# Reshaping a Nanobody Surface for Cts2N

The target is the T6SS protein Cts2N from Enterobacteriaceae, numbered sequentially along the chain shown: MIETVPDANDNAPVAVDIVAVSDSALTPTVQALTAAQWFNAKSQLLRDAPDGLRVWSLELVPGSRFVANENPLLGAQAEAILLFARYRSEGEHRLRLDNDNALHLLLMTDEAVLAP

The binder is a nanobody, numbered the same way, and the first template is: EVQLVESGGGLVQPGGSLRLSCAASGRTSSVSFMGWYRQAPGKGRELVAGISVRNNNIGYADSVKGRFTISRDNAKNTLYLQMNSLRPEDTAVYYCAFVIERRTGGILDSYWYWGQGTLVTVSS

Predicted starting complex, target first:
Amino acid sequence: MIETVPDANDNAPVAVDIVAVSDSALTPTVQALTAAQWFNAKSQLLRDAPDGLRVWSLELVPGSRFVANENPLLGAQAEAILLFARYRSEGEHRLRLDNDNALHLLLMTDEAVLAP
Amino acid sequence: EVQLVESGGGLVQPGGSLRLSCAASGRTSSVSFMGWYRQAPGKGRELVAGISVRNNNIGYADSVKGRFTISRDNAKNTLYLQMNSLRPEDTAVYYCAFVIERRTGGILDSYWYWGQGTLVTVSS
């Protein structure tokens, strides 16, 4: 479930990519990226490593609540699962996720956080 | 390019209803986001309601939840805002916005297209 506050991202939608990294050689590269760097490099990284990365792409509107019928990355055999939220504000805007837990994400005014 | 024309604004009493329309022309198949914004005199432009095209995620400002409904008709390239139970604080110029994301020279950017606005006045 993803909840987005009404004033998120200066009243603009938030792009969210959840990335399952299955090639351990890629993990240091991907986990070092900021969200801005990920979204700019995404197309090239997916072309260069078509079997090493799987991406679930979402766009969240301020003031929305999103509940997916299925999570295409749930139970994935991945070395790391990362979340990138494309905010206009400066910051890394990257989270590392547990692949065994249900995701509860809050998209706050200027940052994404995991809910308790 | 995308061109947007709003209509449906006017004067209405508190508790009344209006339906705003936004007719889009041009290249609408690449749109990623559609929304209604409003600006009251002396205030900044705020998001009222929006739809993400990719995953049909819909969001509303807290002040309009349960009263306003955003919808679209893809066959007519039209975005709607049904406004019910109108209040004086809903008085504003309402704008339609569409966003296209595209990559230029390796940089992913958002391009915003705005309509001219339609005035809604809620007054007794």

Structures and outcomes here are all computed; no experiment has tested any of them.

## V99->M and W112->Y

Q: Both edits fall in CDR3. V99 has no steady contact with the target, while W112 packs against the target's A12 and P13. What happens when V99 becomes methionine and W112 becomes tyrosine?

A: The candidate ranks better, and both edits enter the template. M99 now packs against the target's P13, while Y112 only grazes A12, P13 and R88. Methionine's longer nonpolar side chain may help at P13, but the two edits are not separated.

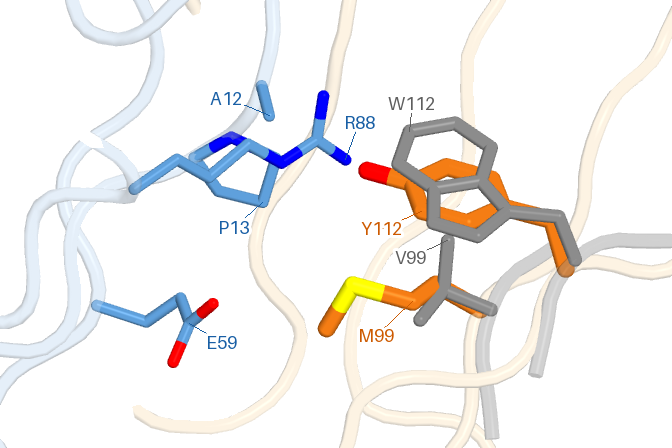
Close-up of W112->Y and V99->M, with old side chains gray, new ones orange, and the target's A12, P13, E59 and R88 blue. Each close-up shows one of several predicted models, with close polar atoms joined by dashes; some don't hold up in repeat predictions, and the text doesn't count them.

## S32->T and L108->S

Q: S32, in CDR1, makes no steady contact. L108, in CDR3, packs against the target's F39 and R86, and its backbone hydrogen-bonds to N40 and R86. Does a polar residue serve as well at 108?

A: Predicted binding is about the same, so the template stays. S108 keeps the backbone bond to the target's N40 and hydrogen-bonds to R86; T32 lightly meets E59. Serine's polarity possibly makes up for the lost nonpolar packing.

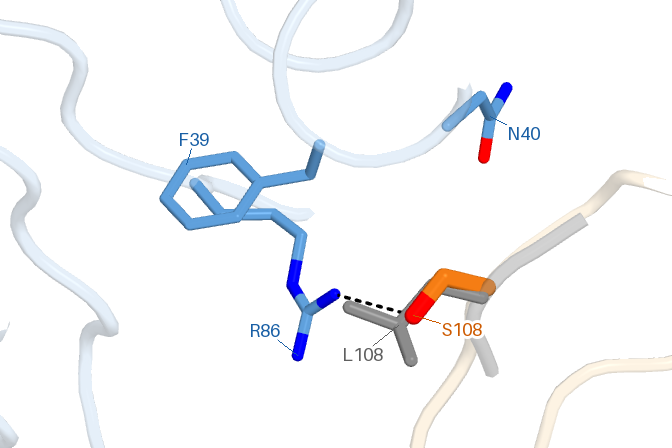
Close-up of L108->S beside the target's F39, N40 and R86.

## S30->G and L108->S

Q: The same serine returns at 108, again replacing a leucine that packs against the target's F39 and R86. Its partner is now S30->G in CDR1, where S30 has no steady contact. Is the result the same?

A: This candidate ranks worse and is set aside. S108 has only light contact with the target's N40 and R86, G30 still meets nothing steadily, and L47 in the framework loses its backbone hydrogen bond to N11. Serine probably cannot replace leucine's packing when its hydrogen bonds do not form, though the partner edit may matter too.

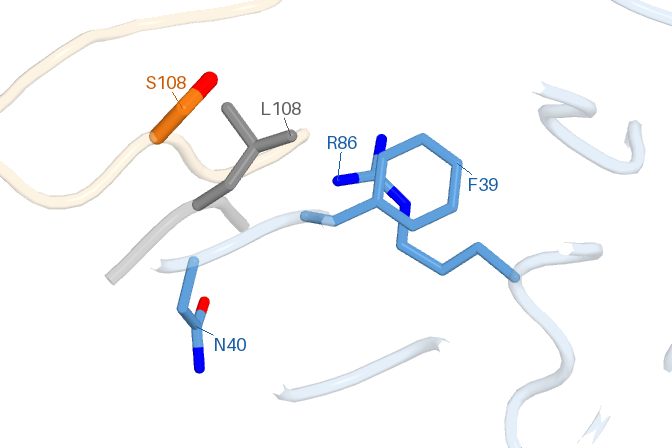
Close-up of L108->S, paired here with S30->G, beside the target's F39, N40 and R86.

## F33->H and N57->D

Q: F33, in CDR1, packs against the target's P13 and V61. N57, in CDR2, packs against L60 and hydrogen-bonds to S64 and to the backbone of V61. What do histidine and aspartate do in their places?

A: Predicted binding is far weaker, and the template is unchanged. The model gives no trustworthy pose, so new contacts cannot be read. One plausible cause is the added polarity and charge beside nonpolar target residues, but neither edit can be blamed alone.

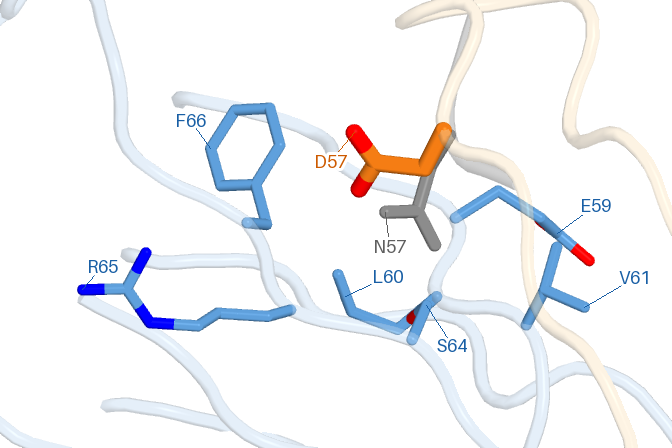
Close-up of N57->D, laid onto the template's pose, near the target's E59, L60, V61, S64, R65 and F66.

## G59->T and E101->K

Q: G59, in CDR2, lightly touches the target's V61, P62, G63 and S64. E101, in CDR3, forms a salt bridge with R86 while sitting near the like-charged E59. Can the binder take threonine and lysine here?

A: The pair is expected to hurt badly, and it is not kept. No reliable pose emerges. K101 would bring a positive charge toward the target's positive R86, a likely problem, though threonine's extra bulk at 59 may contribute.

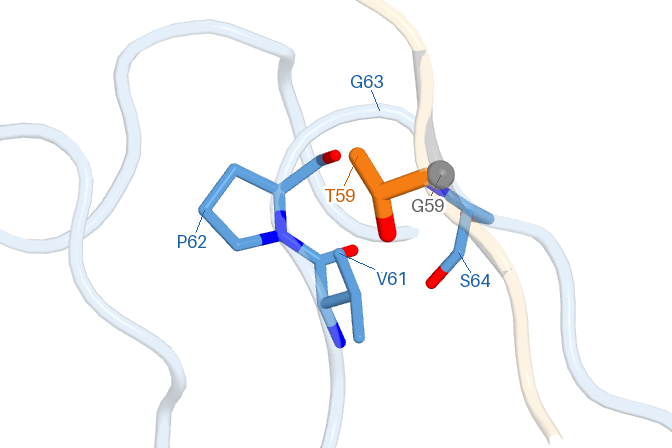
Close-up of G59->T, laid onto the template's pose, near the target's V61, P62, G63 and S64.

## R54->H and S110->Q

Q: R54, in CDR2, packs against the target's S57 and L58. S110, in CDR3, hydrogen-bonds to R86. Are histidine and glutamine fair replacements?

A: The candidate ranks far worse, leaving the template as it was. H54 finds no steady contact, and Q110 meets the target's E59 and R86 only lightly. Packing also disappears between N55 and F66, and between M99 and P13. Histidine's shorter side chain may not reach what arginine reached.

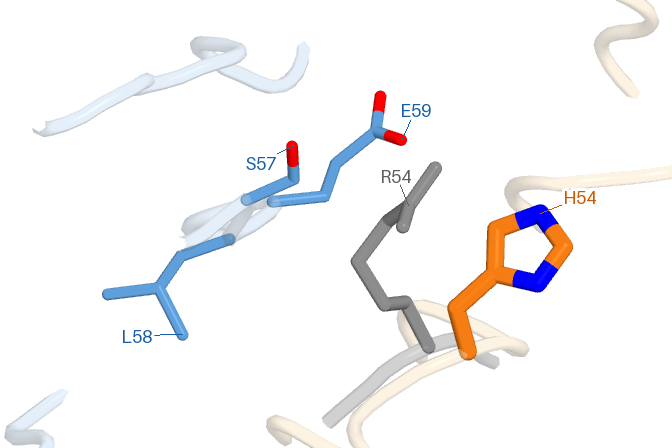
Close-up of R54->H beside the target's S57, L58 and E59.

## N57->V and R103->K

Q: N57 packs against the target's L60 and hydrogen-bonds to S64 and V61's backbone. R103, in CDR3, hydrogen-bonds to the backbone of F39 and N40. What if they become valine and lysine?

A: Much weaker binding is predicted, so neither edit is carried forward. The pose is too uncertain to interpret. Valine's side chain cannot hydrogen-bond as asparagine's does, which may be part of the trouble; lysine's share is unknown.

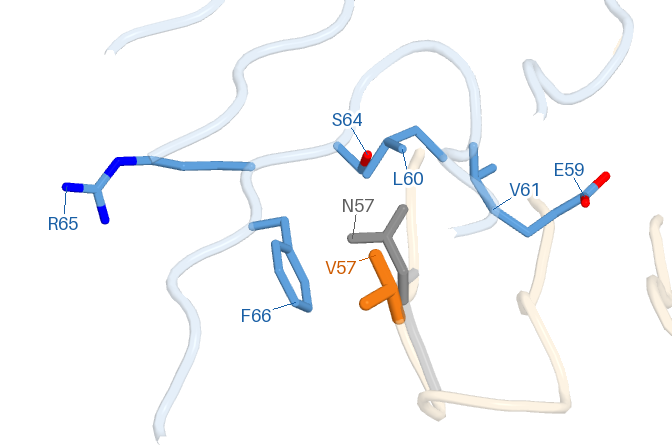
Close-up of N57->V, laid onto the template's pose, near the target's E59, L60, V61, S64, R65 and F66.

## S52->A and S110->E

Q: S52, in CDR2, packs against the target's E59 and hydrogen-bonds to its backbone. S110 hydrogen-bonds to R86. What follows when the first becomes alanine and the second glutamate?

A: The candidate ranks better and becomes the new template. E110 forms salt bridges with the target's R86 and R88, despite lying near the like-charged E59. A52 still packs against E59 without the hydrogen bond, and M99 loses its packing on P13. A negative charge facing two arginines is the likeliest benefit, though the edits were made together.

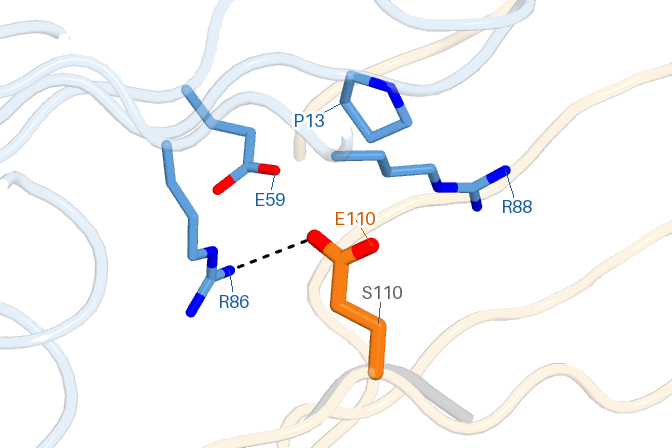
Close-up of S110->E beside the target's P13, E59, R86 and R88.

## N55->K and E101->D

Q: N55, in CDR2, packs against the target's L58 and F66 and hydrogen-bonds to E59's backbone. E101 holds its salt bridge with R86, close to E59. Do lysine and the shorter aspartate preserve this?

A: Only partly: the candidate ranks worse, and the template stands. K55 keeps the packing but not the hydrogen bond, while D101 keeps the salt bridge. R54 also stops packing against the target's S57. The missing hydrogen bond may explain some of the drop.

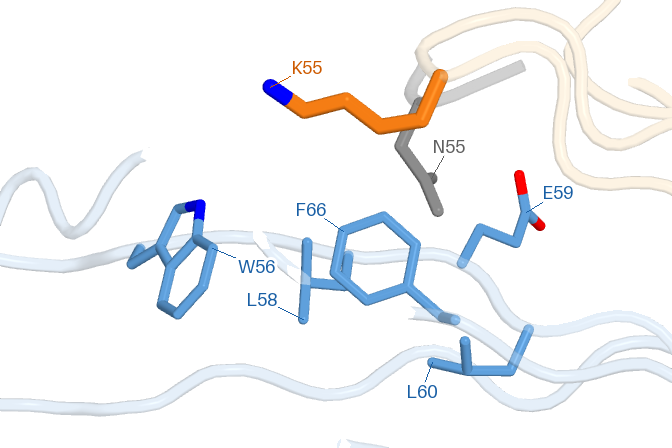
Close-up of N55->K beside the target's W56, L58, E59, L60 and F66.

## G50->R and Y112->R

Q: G50, in CDR2, lightly touches the target's V61, and Y112 lightly touches A12, P13 and R88. How does the surface receive two arginines?

A: Predicted binding is far weaker, so both are dropped. No dependable pose is available. R112 would place positive charge near the target's R88, a probable source of repulsion, but the bulk of R50 could matter as much.

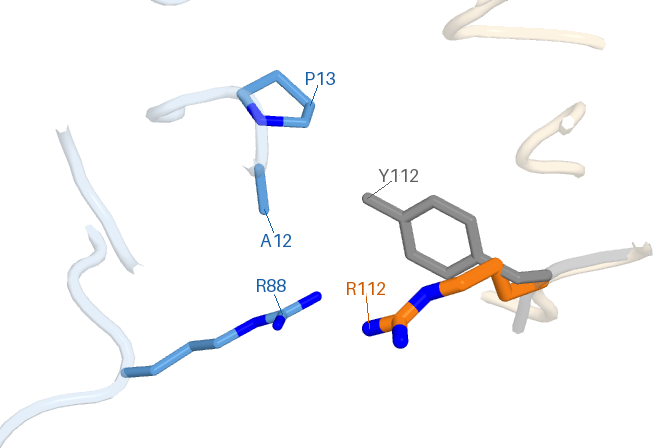
Close-up of Y112->R, laid onto the template's pose, near the target's A12, P13 and R88.

## F33->M and G59->R

Q: F33 packs against the target's P13 and V61; G59 brushes V61, P62, G63 and S64. Methionine keeps position 33 nonpolar, while arginine makes 59 large and charged. Is that tolerable?

A: It is expected to hurt severely, and the template remains. Again the pose cannot be trusted. The great increase in size at 59 is a reasonable suspect, but the loss of phenylalanine's aromatic ring is not cleared.

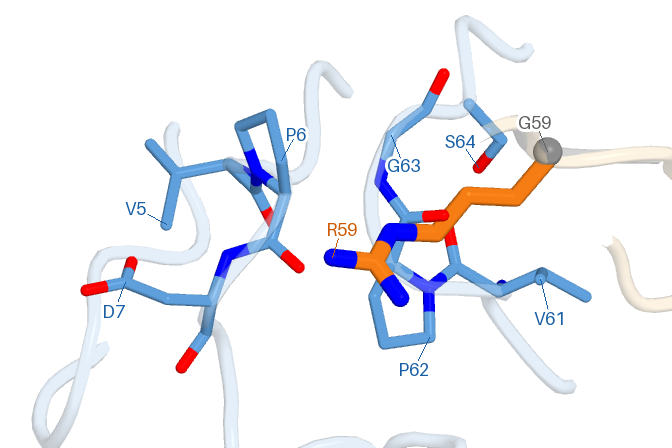
Close-up of G59->R, laid onto the template's pose, near the target's V5, P6, D7, V61, P62, G63 and S64.

## M99->H and G106->Q

Q: In the present template M99 only lightly touches the target's P13 and E59, and G106, also in CDR3, lightly touches N40. Do histidine and glutamine change much?

A: The candidate ranks worse and is not adopted. H99 and Q106 make the same light contacts as before, so these do not explain the result. Elsewhere, L47 loses its backbone hydrogen bond to the target's N11, and L108 its packing on F39, which may account for the decline.

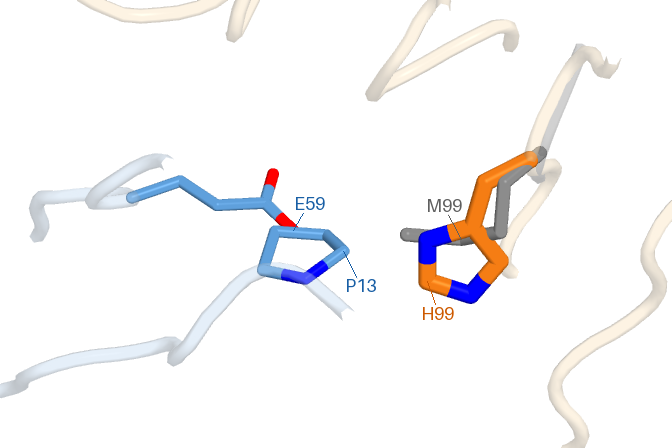
Close-up of M99->H beside the target's P13 and E59.

## R54->I and I58->V

Q: R54 packs against the target's S57, and I58, also in CDR2, lightly touches V61 and S64. Can isoleucine replace the arginine while valine trims 58?

A: The ranking is about the same, so the template is kept. I54 packs against the target's S57, L58 and E59, and V58 repeats the old light contacts. Isoleucine's nonpolar surface probably suits L58 well enough to offset the lost arginine.

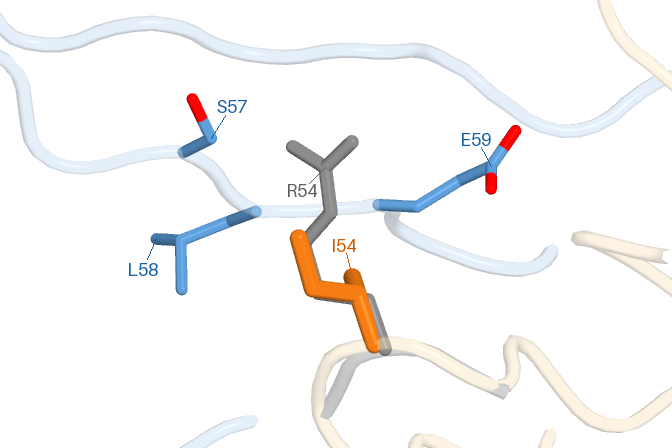
Close-up of R54->I beside the target's S57, L58 and E59.

## N57->M and L108->Y

Q: N57 still packs against the target's L60 and hydrogen-bonds to S64 and V61's backbone. L108 packs against F39 and R86, with a backbone bond to N40. What do two larger side chains bring?

A: They bring more packing, yet the candidate ranks worse and goes no further. M57 packs against the target's L60, S64 and F66; Y108 packs against F39, N40 and R86 and keeps the backbone bond. Methionine's inability to replace asparagine's hydrogen bonds is the likely cost.

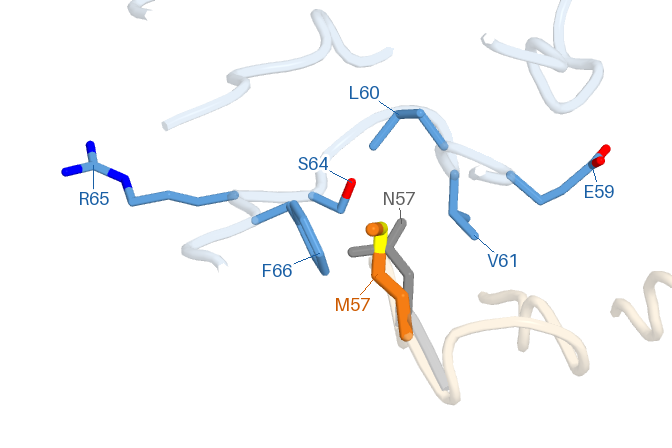
Close-up of N57->M beside the target's E59, L60, V61, S64, R65 and F66.

## R54->G and G59->K

Q: R54 packs against the target's S57, and G59 lies lightly along V61, P62, G63 and S64. Suppose the first loses its side chain and the second gains a long, charged one?

A: Predicted binding falls far below the template's, which is retained. The pose is unreliable. Glycine has no side chain with which to pack at 54, but lysine's bulk at 59 is an equally plausible cause.

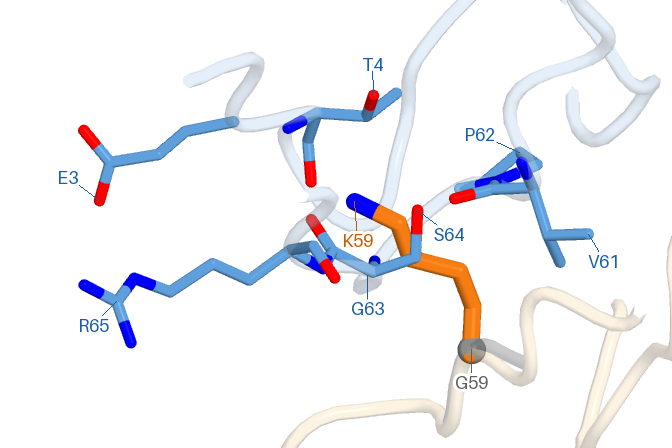
Close-up of G59->K, laid onto the template's pose, near the target's E3, T4, V61, P62, G63, S64 and R65.

## G59->S and R103->Y

Q: Serine is a small step up from G59, which has only light contacts. R103 hydrogen-bonds to the target's S43 and to the backbone of F39 and N40. Does tyrosine manage the same work?

A: The candidate ranks far worse and is rejected. S59 gains packing on the target's V61 and S64 and hydrogen bonds to the backbone of P62, G63 and S64. Y103, however, bonds only to F39's backbone and packs against N40, while L47 loses its contacts with N11. Tyrosine offers fewer hydrogen-bonding groups than arginine, a likely weakness.

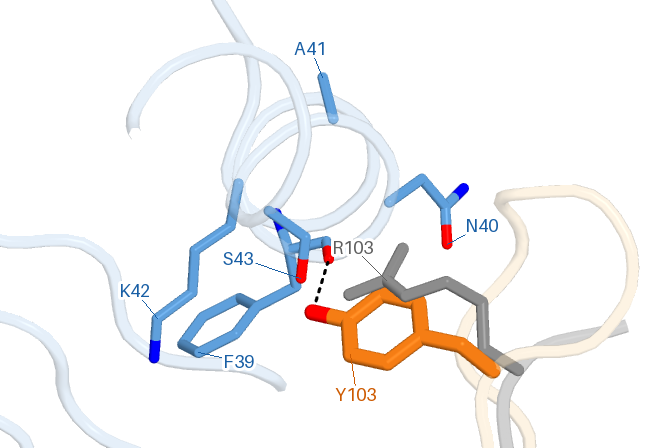
Close-up of R103->Y beside the target's F39, N40, A41, K42 and S43.

## I107->Y and L108->Y

Q: I107, in CDR3, lightly touches the target's N40. L108 packs against F39 and R86 and makes its backbone bond to N40. What do neighboring tyrosines do?

A: Hardly anything changes in the ranking, and the template holds. Y107 packs against the target's N40, and Y108 reproduces all of L108's contacts. Tyrosine's large aromatic side chain apparently covers this surface about as well as leucine.

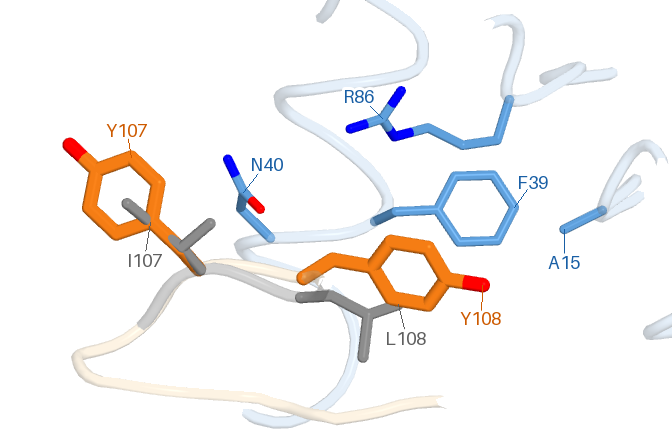
Close-up of L108->Y and I107->Y beside the target's A15, F39, N40 and R86.

## N55->H and G59->V

Q: N55 packs against the target's L58 and F66 and hydrogen-bonds to E59's backbone; G59 makes only light contacts. Will histidine and valine hold the binder in place?

A: The candidate ranks far worse, and its modelled pose is different. H55 now hydrogen-bonds to the backbone of the target's E90 and packs against D110 and E111, with a backbone bond to E111; V59 packs against M108. Valine's bulk at 59 may disfavor the original pose, though histidine could also be responsible.

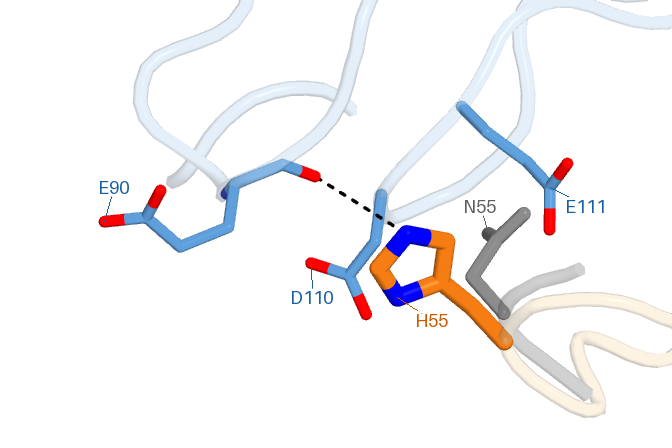
Close-up of N55->H, with the old binder laid onto the new pose, near the target's E90, D110 and E111.

## The final template

The best design is the template carrying V99->M, W112->Y, S52->A and S110->E. It ranks far better than the start, with a confident predicted interface: EVQLVESGGGLVQPGGSLRLSCAASGRTSSVSFMGWYRQAPGKGRELVAGIAVRNNNIGYADSVKGRFTISRDNAKNTLYLQMNSLRPEDTAVYYCAFMIERRTGGILDEYYYWGQGTLVTVSS

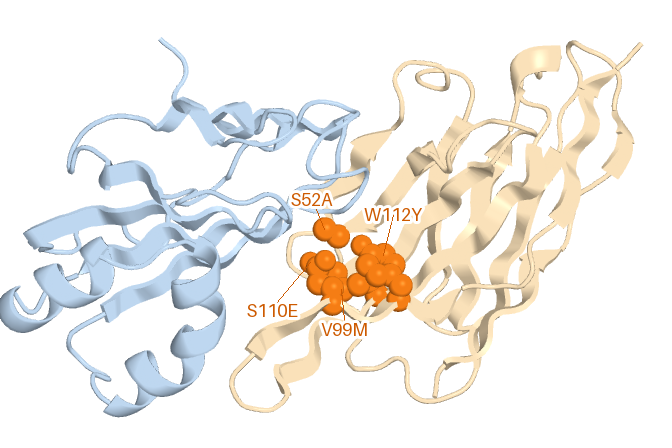
The whole final complex, target pale blue and binder pale orange, with the side chains that differ from the start as orange spheres.

## What this target wants from a binder

The predictions favor negative charge in CDR3 facing the target's R86 and R88. E110 arrives with a gain, and E101 bridges R86; lysine at 101 appears only in a far worse candidate. Nearby, R103 is best left as arginine for its hydrogen bonds around F39, N40 and S43, since lysine and tyrosine both accompany large losses.

In CDR2, asparagine is favored at 57, where it combines packing with hydrogen bonds; aspartate, valine and methionine all come with declines. N55 likewise does both jobs. Position 59 should stay glycine: threonine, arginine, lysine, serine and valine each appear in far worse candidates, though always with another edit. Position 54 accepts isoleucine as well as arginine, while histidine and glycine there coincide with large losses.

F33 suits the nonpolar patch at the target's P13 and V61, and neither histidine nor methionine is supported as a substitute. Position 108 is more forgiving: leucine and tyrosine both cover F39 and R86, while serine gives mixed results. Above all, avoid positive charge facing the target's arginines, bulk at 59, and packing bought at the price of N57's hydrogen bonds. Because edits came in pairs, these remain leanings rather than settled rules.